Editing a minibinder against NHP2-like protein 1

The target was NHP2-like protein 1 from Andropogoneae: MESVVNPKAYPLADAQLTMGILDIIQQAANYKQLKKGANEATKTLNRGISEFVVMAADTEPLEILLHLPLLAEDKNVPYVFVPSKQALGRACGVTRPVIACSVTSNEGSQLKLQIQGLKDSIEKLLI

The starting binder was: QYSDREIVKAIIDAYKELALEKGIIKEGMPESDIRQDVLAAAYDKEVEDNPEEYENLDDYERDVAVLRALWRKGRRRLQ

Modelled complex:
């Protein structure tokens, strides 16, 4: 039986954007600009330190993530789903799945321009 | 059936008094300013109240299990 991505996993990044998101997540982890986990992502939104939030569309059940779009919208923070929690986990530098994470702000960051480019791309999906 | 927004509101309503008592939020704050803090407090309370359910789980398993419990609580509150 073929899998179908849950339509509530909106917006879903295409393959090219997914590769860019996962690459920046790996770099963000190295620069300590990453918080892993749905609960940790929630905390970054309240503190105003989140640049964008990434969620895994294959999370079962998906409903457990669906407060995150609402919270991100409250703070005008971009959010996006990628297809695989396993791939997201690897990008985060762990061997287990990650269902959500948050790339965080740092004024002195070498990643600033790359992060802004991804935010712009994610925002275009939200139309 | 209840929408995702209704269930999330029910979770927040269930834990708002706890968050006030702990000083995590204050009376009179707009709801959009407190949702994140109340949901984070709800998560922490679930873990604190049920350590045997969660203590041997990895980060991924715990995130999933705790959030499932909170969504179940939100749905039960609406019934």

Nothing here was measured at the bench, and the structures and outcomes alike are computed predictions.

1. The first step made Arg75Asn in the starting binder, which served as the reference, meaning the best design so far. Arg75, in the binder's third helix, formed a salt bridge with target Glu63. Predicted target engagement was greatly reduced, and the edit was dropped. Asn75 found no lasting partner, and binder Arg35 and Trp71 lost their packing against target Leu71 and Leu66, respectively, although binder Gln36 gained a hydrogen bond to the backbone of target Asn46. Asparagine probably lacked both the reach and the charge that this acidic spot favored.

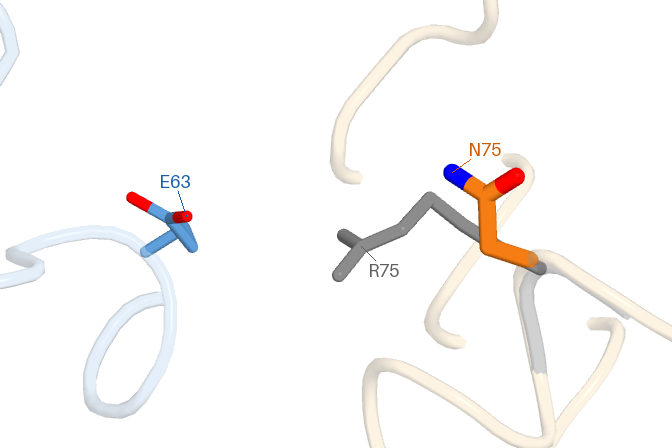
Arg75Asn beside target Glu63, with the old side chain in gray, the new one in orange and the target in blue. These views use one predicted model apiece and draw its polar contacts as dashes; the text counts only contacts that most of the models share.

2. Leu67Glu, also in the third helix, replaced a leucine that rested against target Ile64 and His67. The edit was predicted to make the binder bind far worse, so the reference stood. The variant could not be placed on the target with confidence, leaving no new contacts to read. A likely cause was the cost of stripping water from a carboxylate and pressing it against an isoleucine.

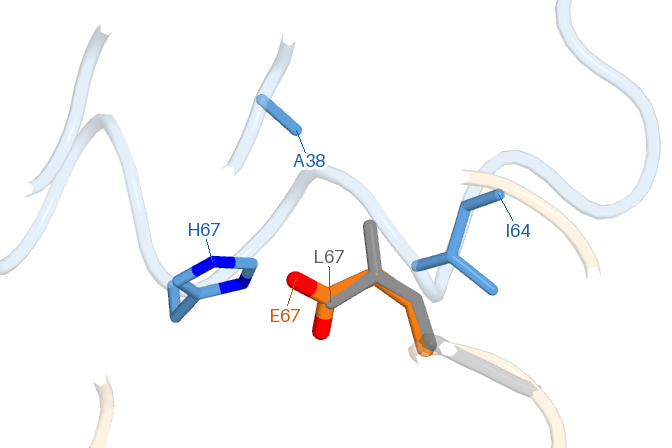
Leu67Glu with target Ala38, Ile64 and His67.

3. Asp44Thr changed a second-helix residue that only grazed target Asn39 and Lys43. In silico, it lowered affinity for the target, and it was not kept. Thr44 made no consistent contact, while binder Gln36 picked up a hydrogen bond to the backbone of target Leu71. The contacts explained little, though the aspartate may have offered a longer-range attraction to the lysine.

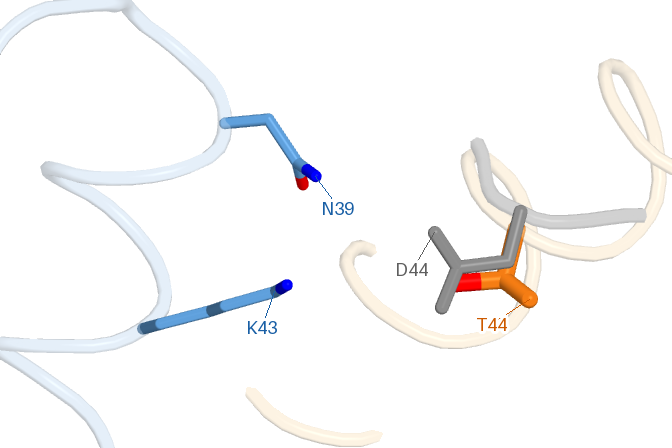
Asp44Thr near target Asn39 and Lys43.

4. Arg35Ile removed a second-helix arginine that lay against target Leu71 and formed a salt bridge with target Asp74. For this variant, predicted affinity fell steeply relative to the reference, and the arginine stayed. No reliable bound arrangement emerged, so the loss could not be pinned on the salt bridge. Isoleucine branches close to the backbone and has no polar tip, which may have suited this helical site poorly.

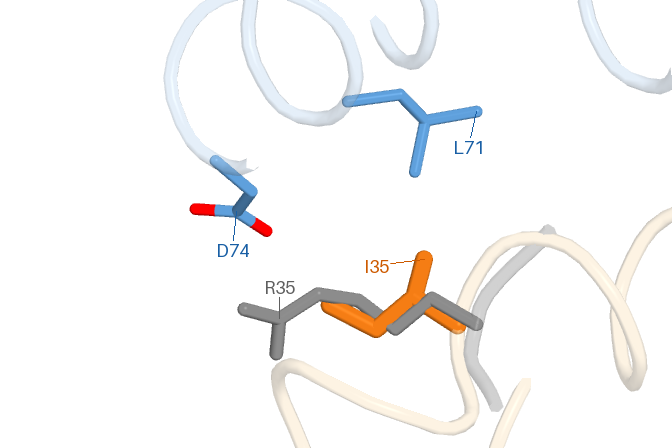
Arg35Ile with target Leu71 and Asp74.

5. Gln36Leu altered the next binder residue, which touched target Asn46, Leu71 and Lys75. Modelled engagement was comparable to the reference, and the edit was not carried forward. Leu36 kept those partners and added target Leu45, while binder Arg35 came away from target Leu71. The extra nonpolar contact apparently brought no net benefit.

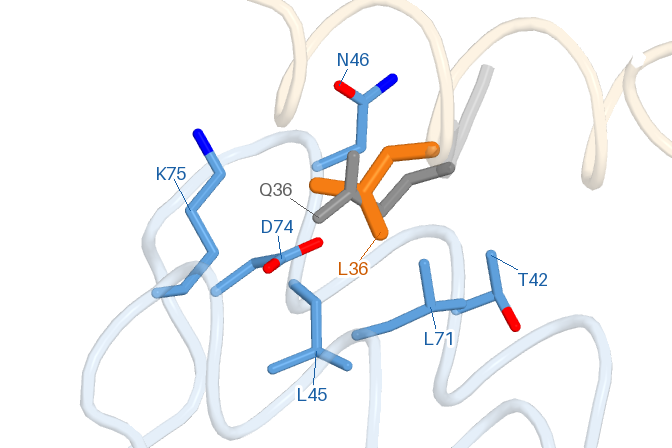
Gln36Leu among target Thr42, Leu45, Asn46, Leu71, Asp74 and Lys75.

6. Trp71Arg exchanged the third-helix tryptophan that covered target Glu63, Ile64 and Leu66. It made the binder bind much worse in the prediction and was discarded. Arg71 still touched target Glu63 and Ile64 and hydrogen-bonded to the glutamate's backbone, but it missed target Leu66, and binder Arg75 lost its salt bridge. A broad, flat ring probably fitted this surface better than a flexible chain carrying another positive charge next to binder Arg75.

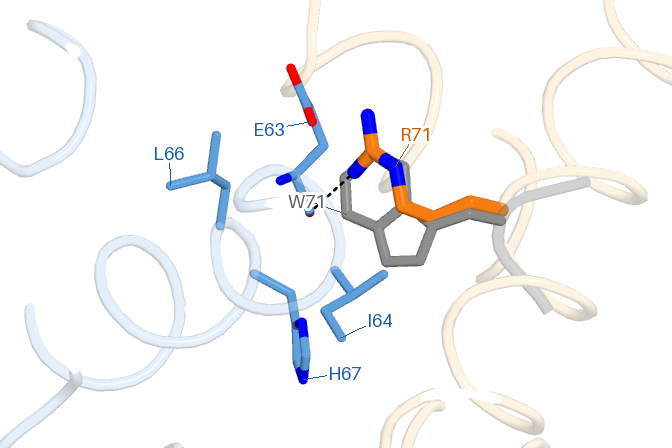
Trp71Arg with target Glu63, Ile64, Leu66 and His67.

7. Leu67Met put an unbranched side chain in place of the leucine lying on target Ile64 and His67. In silico, affinity dropped sharply, and the reference was unchanged. Met67 met the same partners, and binder Asp63 even gained a hydrogen bond to the backbone of target Asn39, so the contacts did not explain the result. One possibility was that methionine, being more flexible, paid a higher price for settling into place.

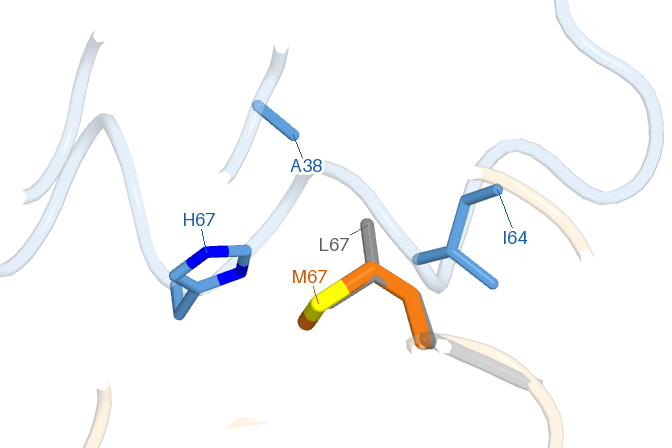
Leu67Met beside target Ala38, Ile64 and His67.

8. Arg35Pro replaced the second-helix arginine that contacted target Leu71 and paired with target Asp74. For the proline variant, computed affinity fell far below the reference, and it was rejected. Pro35 had no stable contact with the target. Binder Leu39 also lost target Leu71, binder Trp71 lost target Leu66, and the salt bridge from binder Arg75 disappeared, although binder Val8 gained target Leu66. Proline cannot donate a backbone hydrogen bond, and it may have disturbed the helix enough to shift the wider interface.

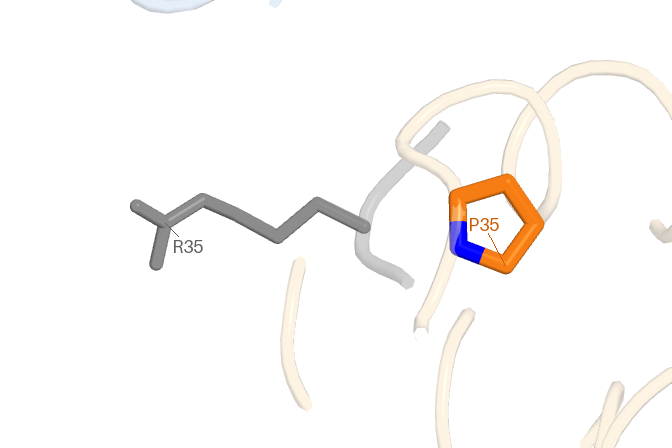
Arg35Pro, with the old binder overlaid on the new pose and no target residues drawn.

9. Asp4Tyr changed a first-helix aspartate that formed a salt bridge with target Lys8 and leaned on target Leu66. Predicted engagement was heavily reduced relative to the reference, so the aspartate was retained. The modelled complex was too uncertain to interpret. Losing the charge pair or forcing in a bulky ring could each have been responsible, and this step did not separate them.

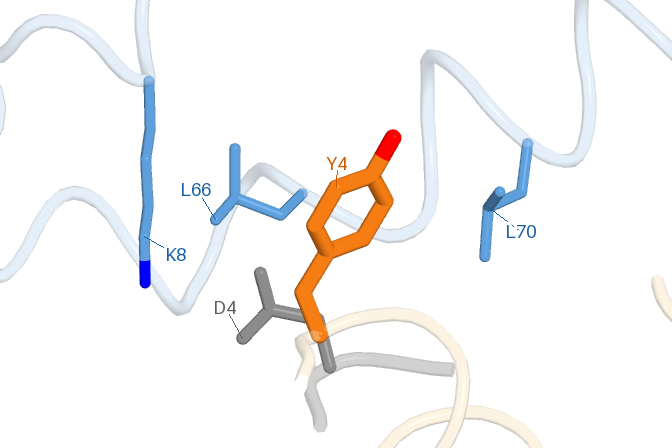
Asp4Tyr with target Lys8, Leu66 and Leu70.

10. Leu39Gly took the side chain off a second-helix residue that sat against target His67 and Leu71. The binder was predicted to bind far worse for it, and the edit was dropped. Gly39 held no steady contact, and binder Arg35 and Trp71 lost their packing on target Leu71 and Leu66, respectively. Glycine likely left a gap in the nonpolar interface and may also have loosened the helix.

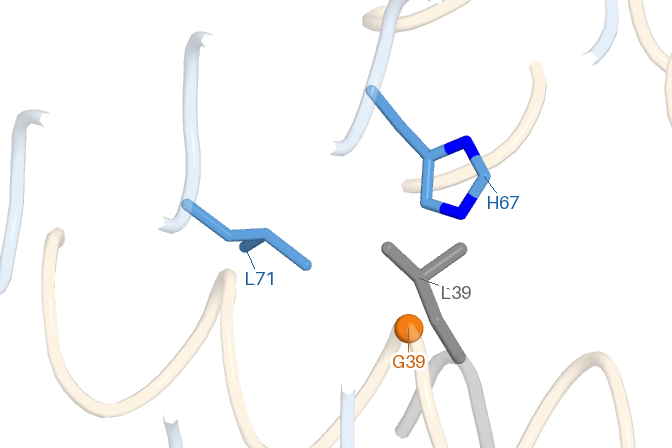
Leu39Gly near target His67 and Leu71.

11. Leu39Glu put an acidic side chain where the same leucine met target His67 and Leu71. In silico, this lowered affinity by a wide margin, and the leucine stayed. There was no trustworthy placement from which to read contacts. Taken with the glycine result, it suggested that the site needed nonpolar bulk, which a charged residue of similar size could not supply.

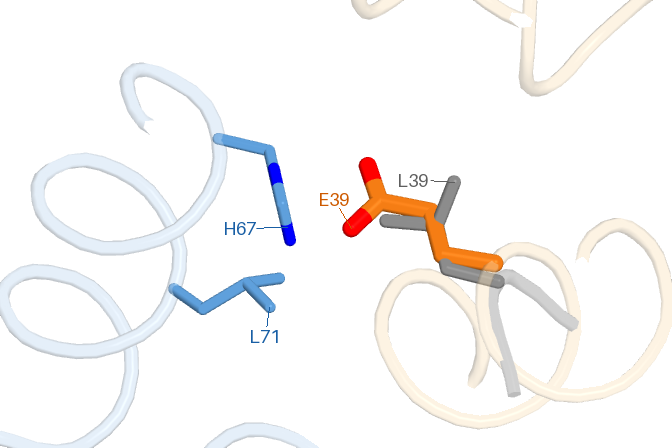
Leu39Glu with target His67 and Leu71.

12. Arg35Glu reversed the charge of the residue that touched target Leu71 and bridged to target Asp74. For this variant, predicted affinity stayed about level, and the reference remained in place. Glu35 kept the contact with target Leu71 while bringing its negative charge close to target Asp74. The salt bridge therefore looked dispensable. Arginine and glutamate are both polar, helix-friendly and unbranched near the backbone, which may be what set them apart from isoleucine and proline.

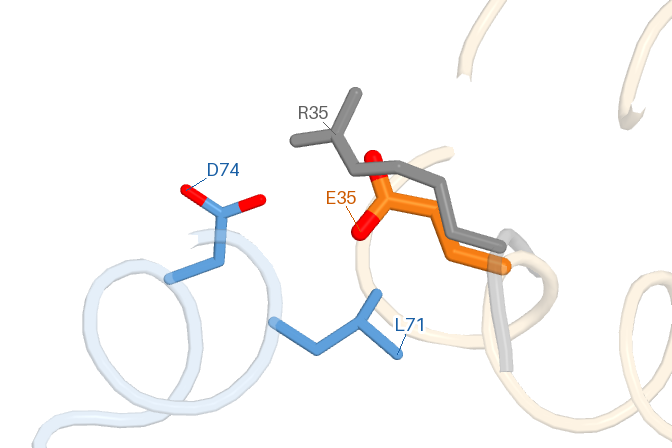
Arg35Glu beside target Leu71 and Asp74.

13. Tyr60Val replaced a tyrosine early in the third helix that spanned target Lys85, Pro97 and Ile99. Computed engagement was strongly reduced, and the edit was set aside. Of those target residues, Val60 reached only Pro97. Valine was probably too short for this position, and its branching near the backbone may also have been unhelpful in a helix.

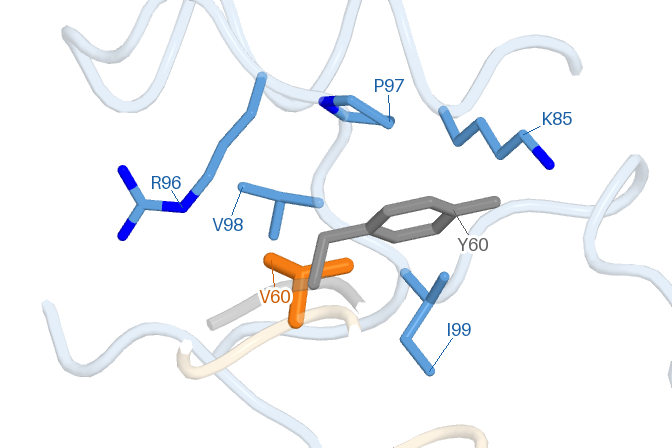
Tyr60Val with target Lys85, Arg96, Pro97, Val98 and Ile99.

14. Val8Ile added a carbon to a first-helix valine that contacted target His67 and Leu70. The edit made the binder bind better in the prediction, and this variant became the reference. Ile8 touched only target His67, while binder Arg35 took up contact with target Leu70 and binder Trp71 let go of target Leu66. Those exchanges did not clearly account for the gain, though the slightly larger side chain may have fitted more snugly against the histidine.

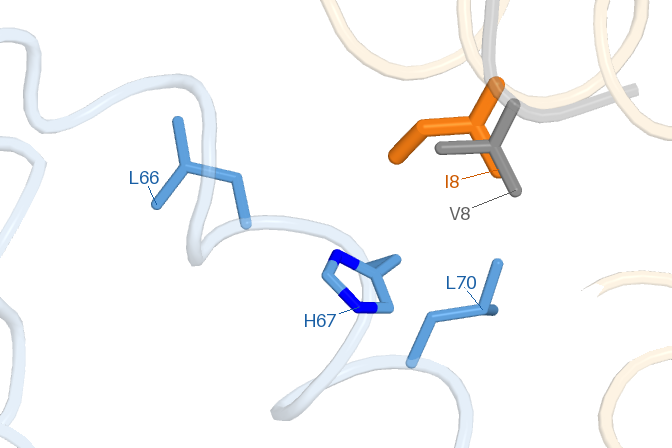
Val8Ile with target Leu66, His67 and Leu70.

15. Gln36Ala, made on top of Val8Ile, shortened the second-helix glutamine that lay against target Asn46, Leu71 and Lys75. In silico, it raised affinity, making Val8Ile/Gln36Ala the reference. Ala36 kept target Asn46 and Leu71 but no longer reached Lys75, and binder Arg35 lost its contact with target Leu71. Alanine favors helices and has no flexible side chain to immobilize. Since leucine had brought no gain here, small size may have been the useful feature.

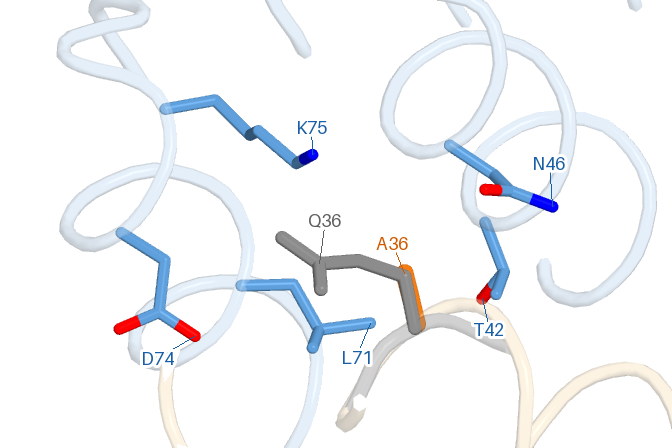
Gln36Ala among target Thr42, Asn46, Leu71, Asp74 and Lys75.

16. Tyr60Arg replaced the tyrosine that, in this reference, touched target Lys85, Arg96, Pro97 and Ile99. Expected affinity for the variant stayed roughly level, so the tyrosine was kept. Arg60 rested on target Pro97, near the like charge of target Arg96, whose salt bridge passed from binder Asp59 to Asp58. Binder Arg5 gained contact with target Leu70, binder Asp63 hydrogen-bonded to the backbone of target Asn39, and binder Asp4 was no longer close to the like-charged target Glu63. These shifts may have offset the lost ring contacts, and a long, helix-friendly side chain seemed to serve where valine had not.

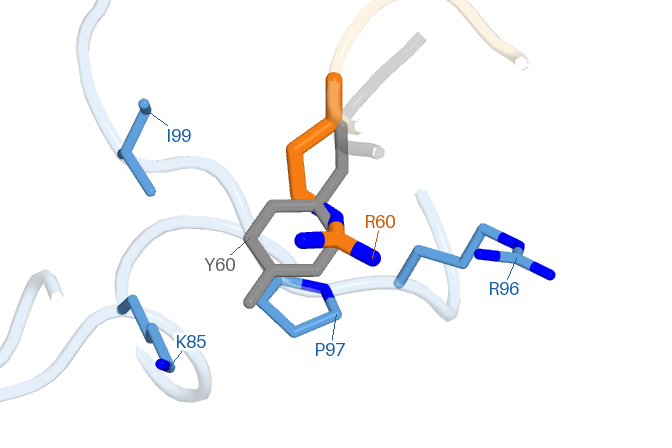
Tyr60Arg with target Lys85, Arg96, Pro97 and Ile99.

17. Leu67Phe placed a ring where the third-helix leucine met target Ile64 and His67. Predicted engagement was comparable to the reference, and the edit was not adopted. Phe67 kept both partners and extended to target Ala38 and Asn39, but binder Trp71 lost target Ile64. Binder Asp4, Arg5 and Asp63 changed contacts as in the previous step. The ring's added coverage may have come at the tryptophan's expense. Overall, this site seemed to accept nonpolar side chains with a more defined shape than methionine.

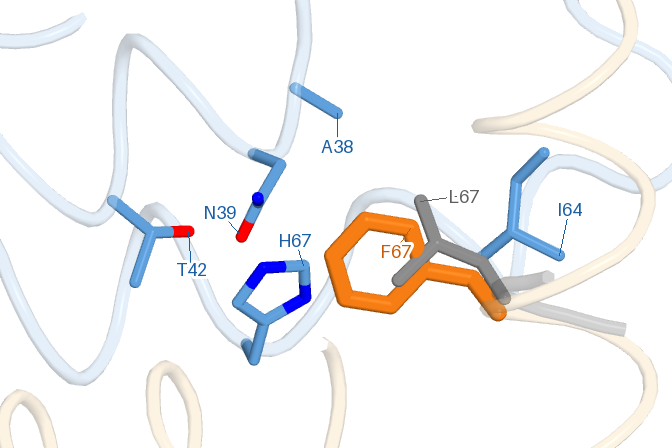
Leu67Phe among target Ala38, Asn39, Thr42, Ile64 and His67.

The best design was Val8Ile/Gln36Ala, which had a confidently modelled interface and was predicted to bind far better than the starting binder: QYSDREIIKAIIDAYKELALEKGIIKEGMPESDIRADVLAAAYDKEVEDNPEEYENLDDYERDVAVLRALWRKGRRRLQ

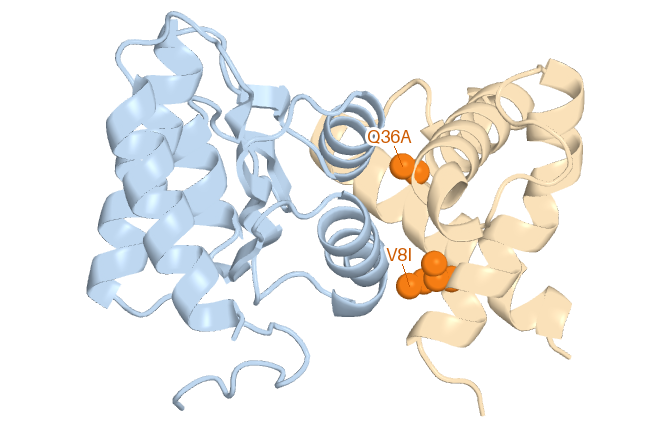
The whole final complex, with the target in pale blue, the binder in pale orange and the Val8Ile/Gln36Ala side chains as orange spheres.

Taken together, the predictions favored a binder that covered target Ile64, His67 and Leu71 with well-fitted nonpolar side chains. On the binder, that meant leucine at 39, leucine or phenylalanine at 67, tryptophan at 71, and isoleucine over valine at 8. Beside this patch, a small alanine was preferred at binder position 36. Longer side chains with polar tips suited binder positions 35 (arginine or glutamate) and 60 (tyrosine or arginine).

Around the edge, the predictions favored keeping binder Arg75 opposite target Glu63, binder Asp4 opposite target Lys8 and, less strongly, binder Asp44 near target Lys43. The final model also had salt bridges from binder Arg5 to target Glu73 and from binder Asp59 to target Arg96, plus hydrogen bonds from binder Asp37 to target Asn46 and from binder Asp63 to the backbone of target Ala38, but no step edited those residues. The binder changes that the predictions disfavored were charge at 39, 67 or 71, glycine at 39, methionine at 67, isoleucine or proline at 35, and valine at 60. Touching more of the target was not enough to improve predicted affinity, and the fit of each side chain appeared to matter more.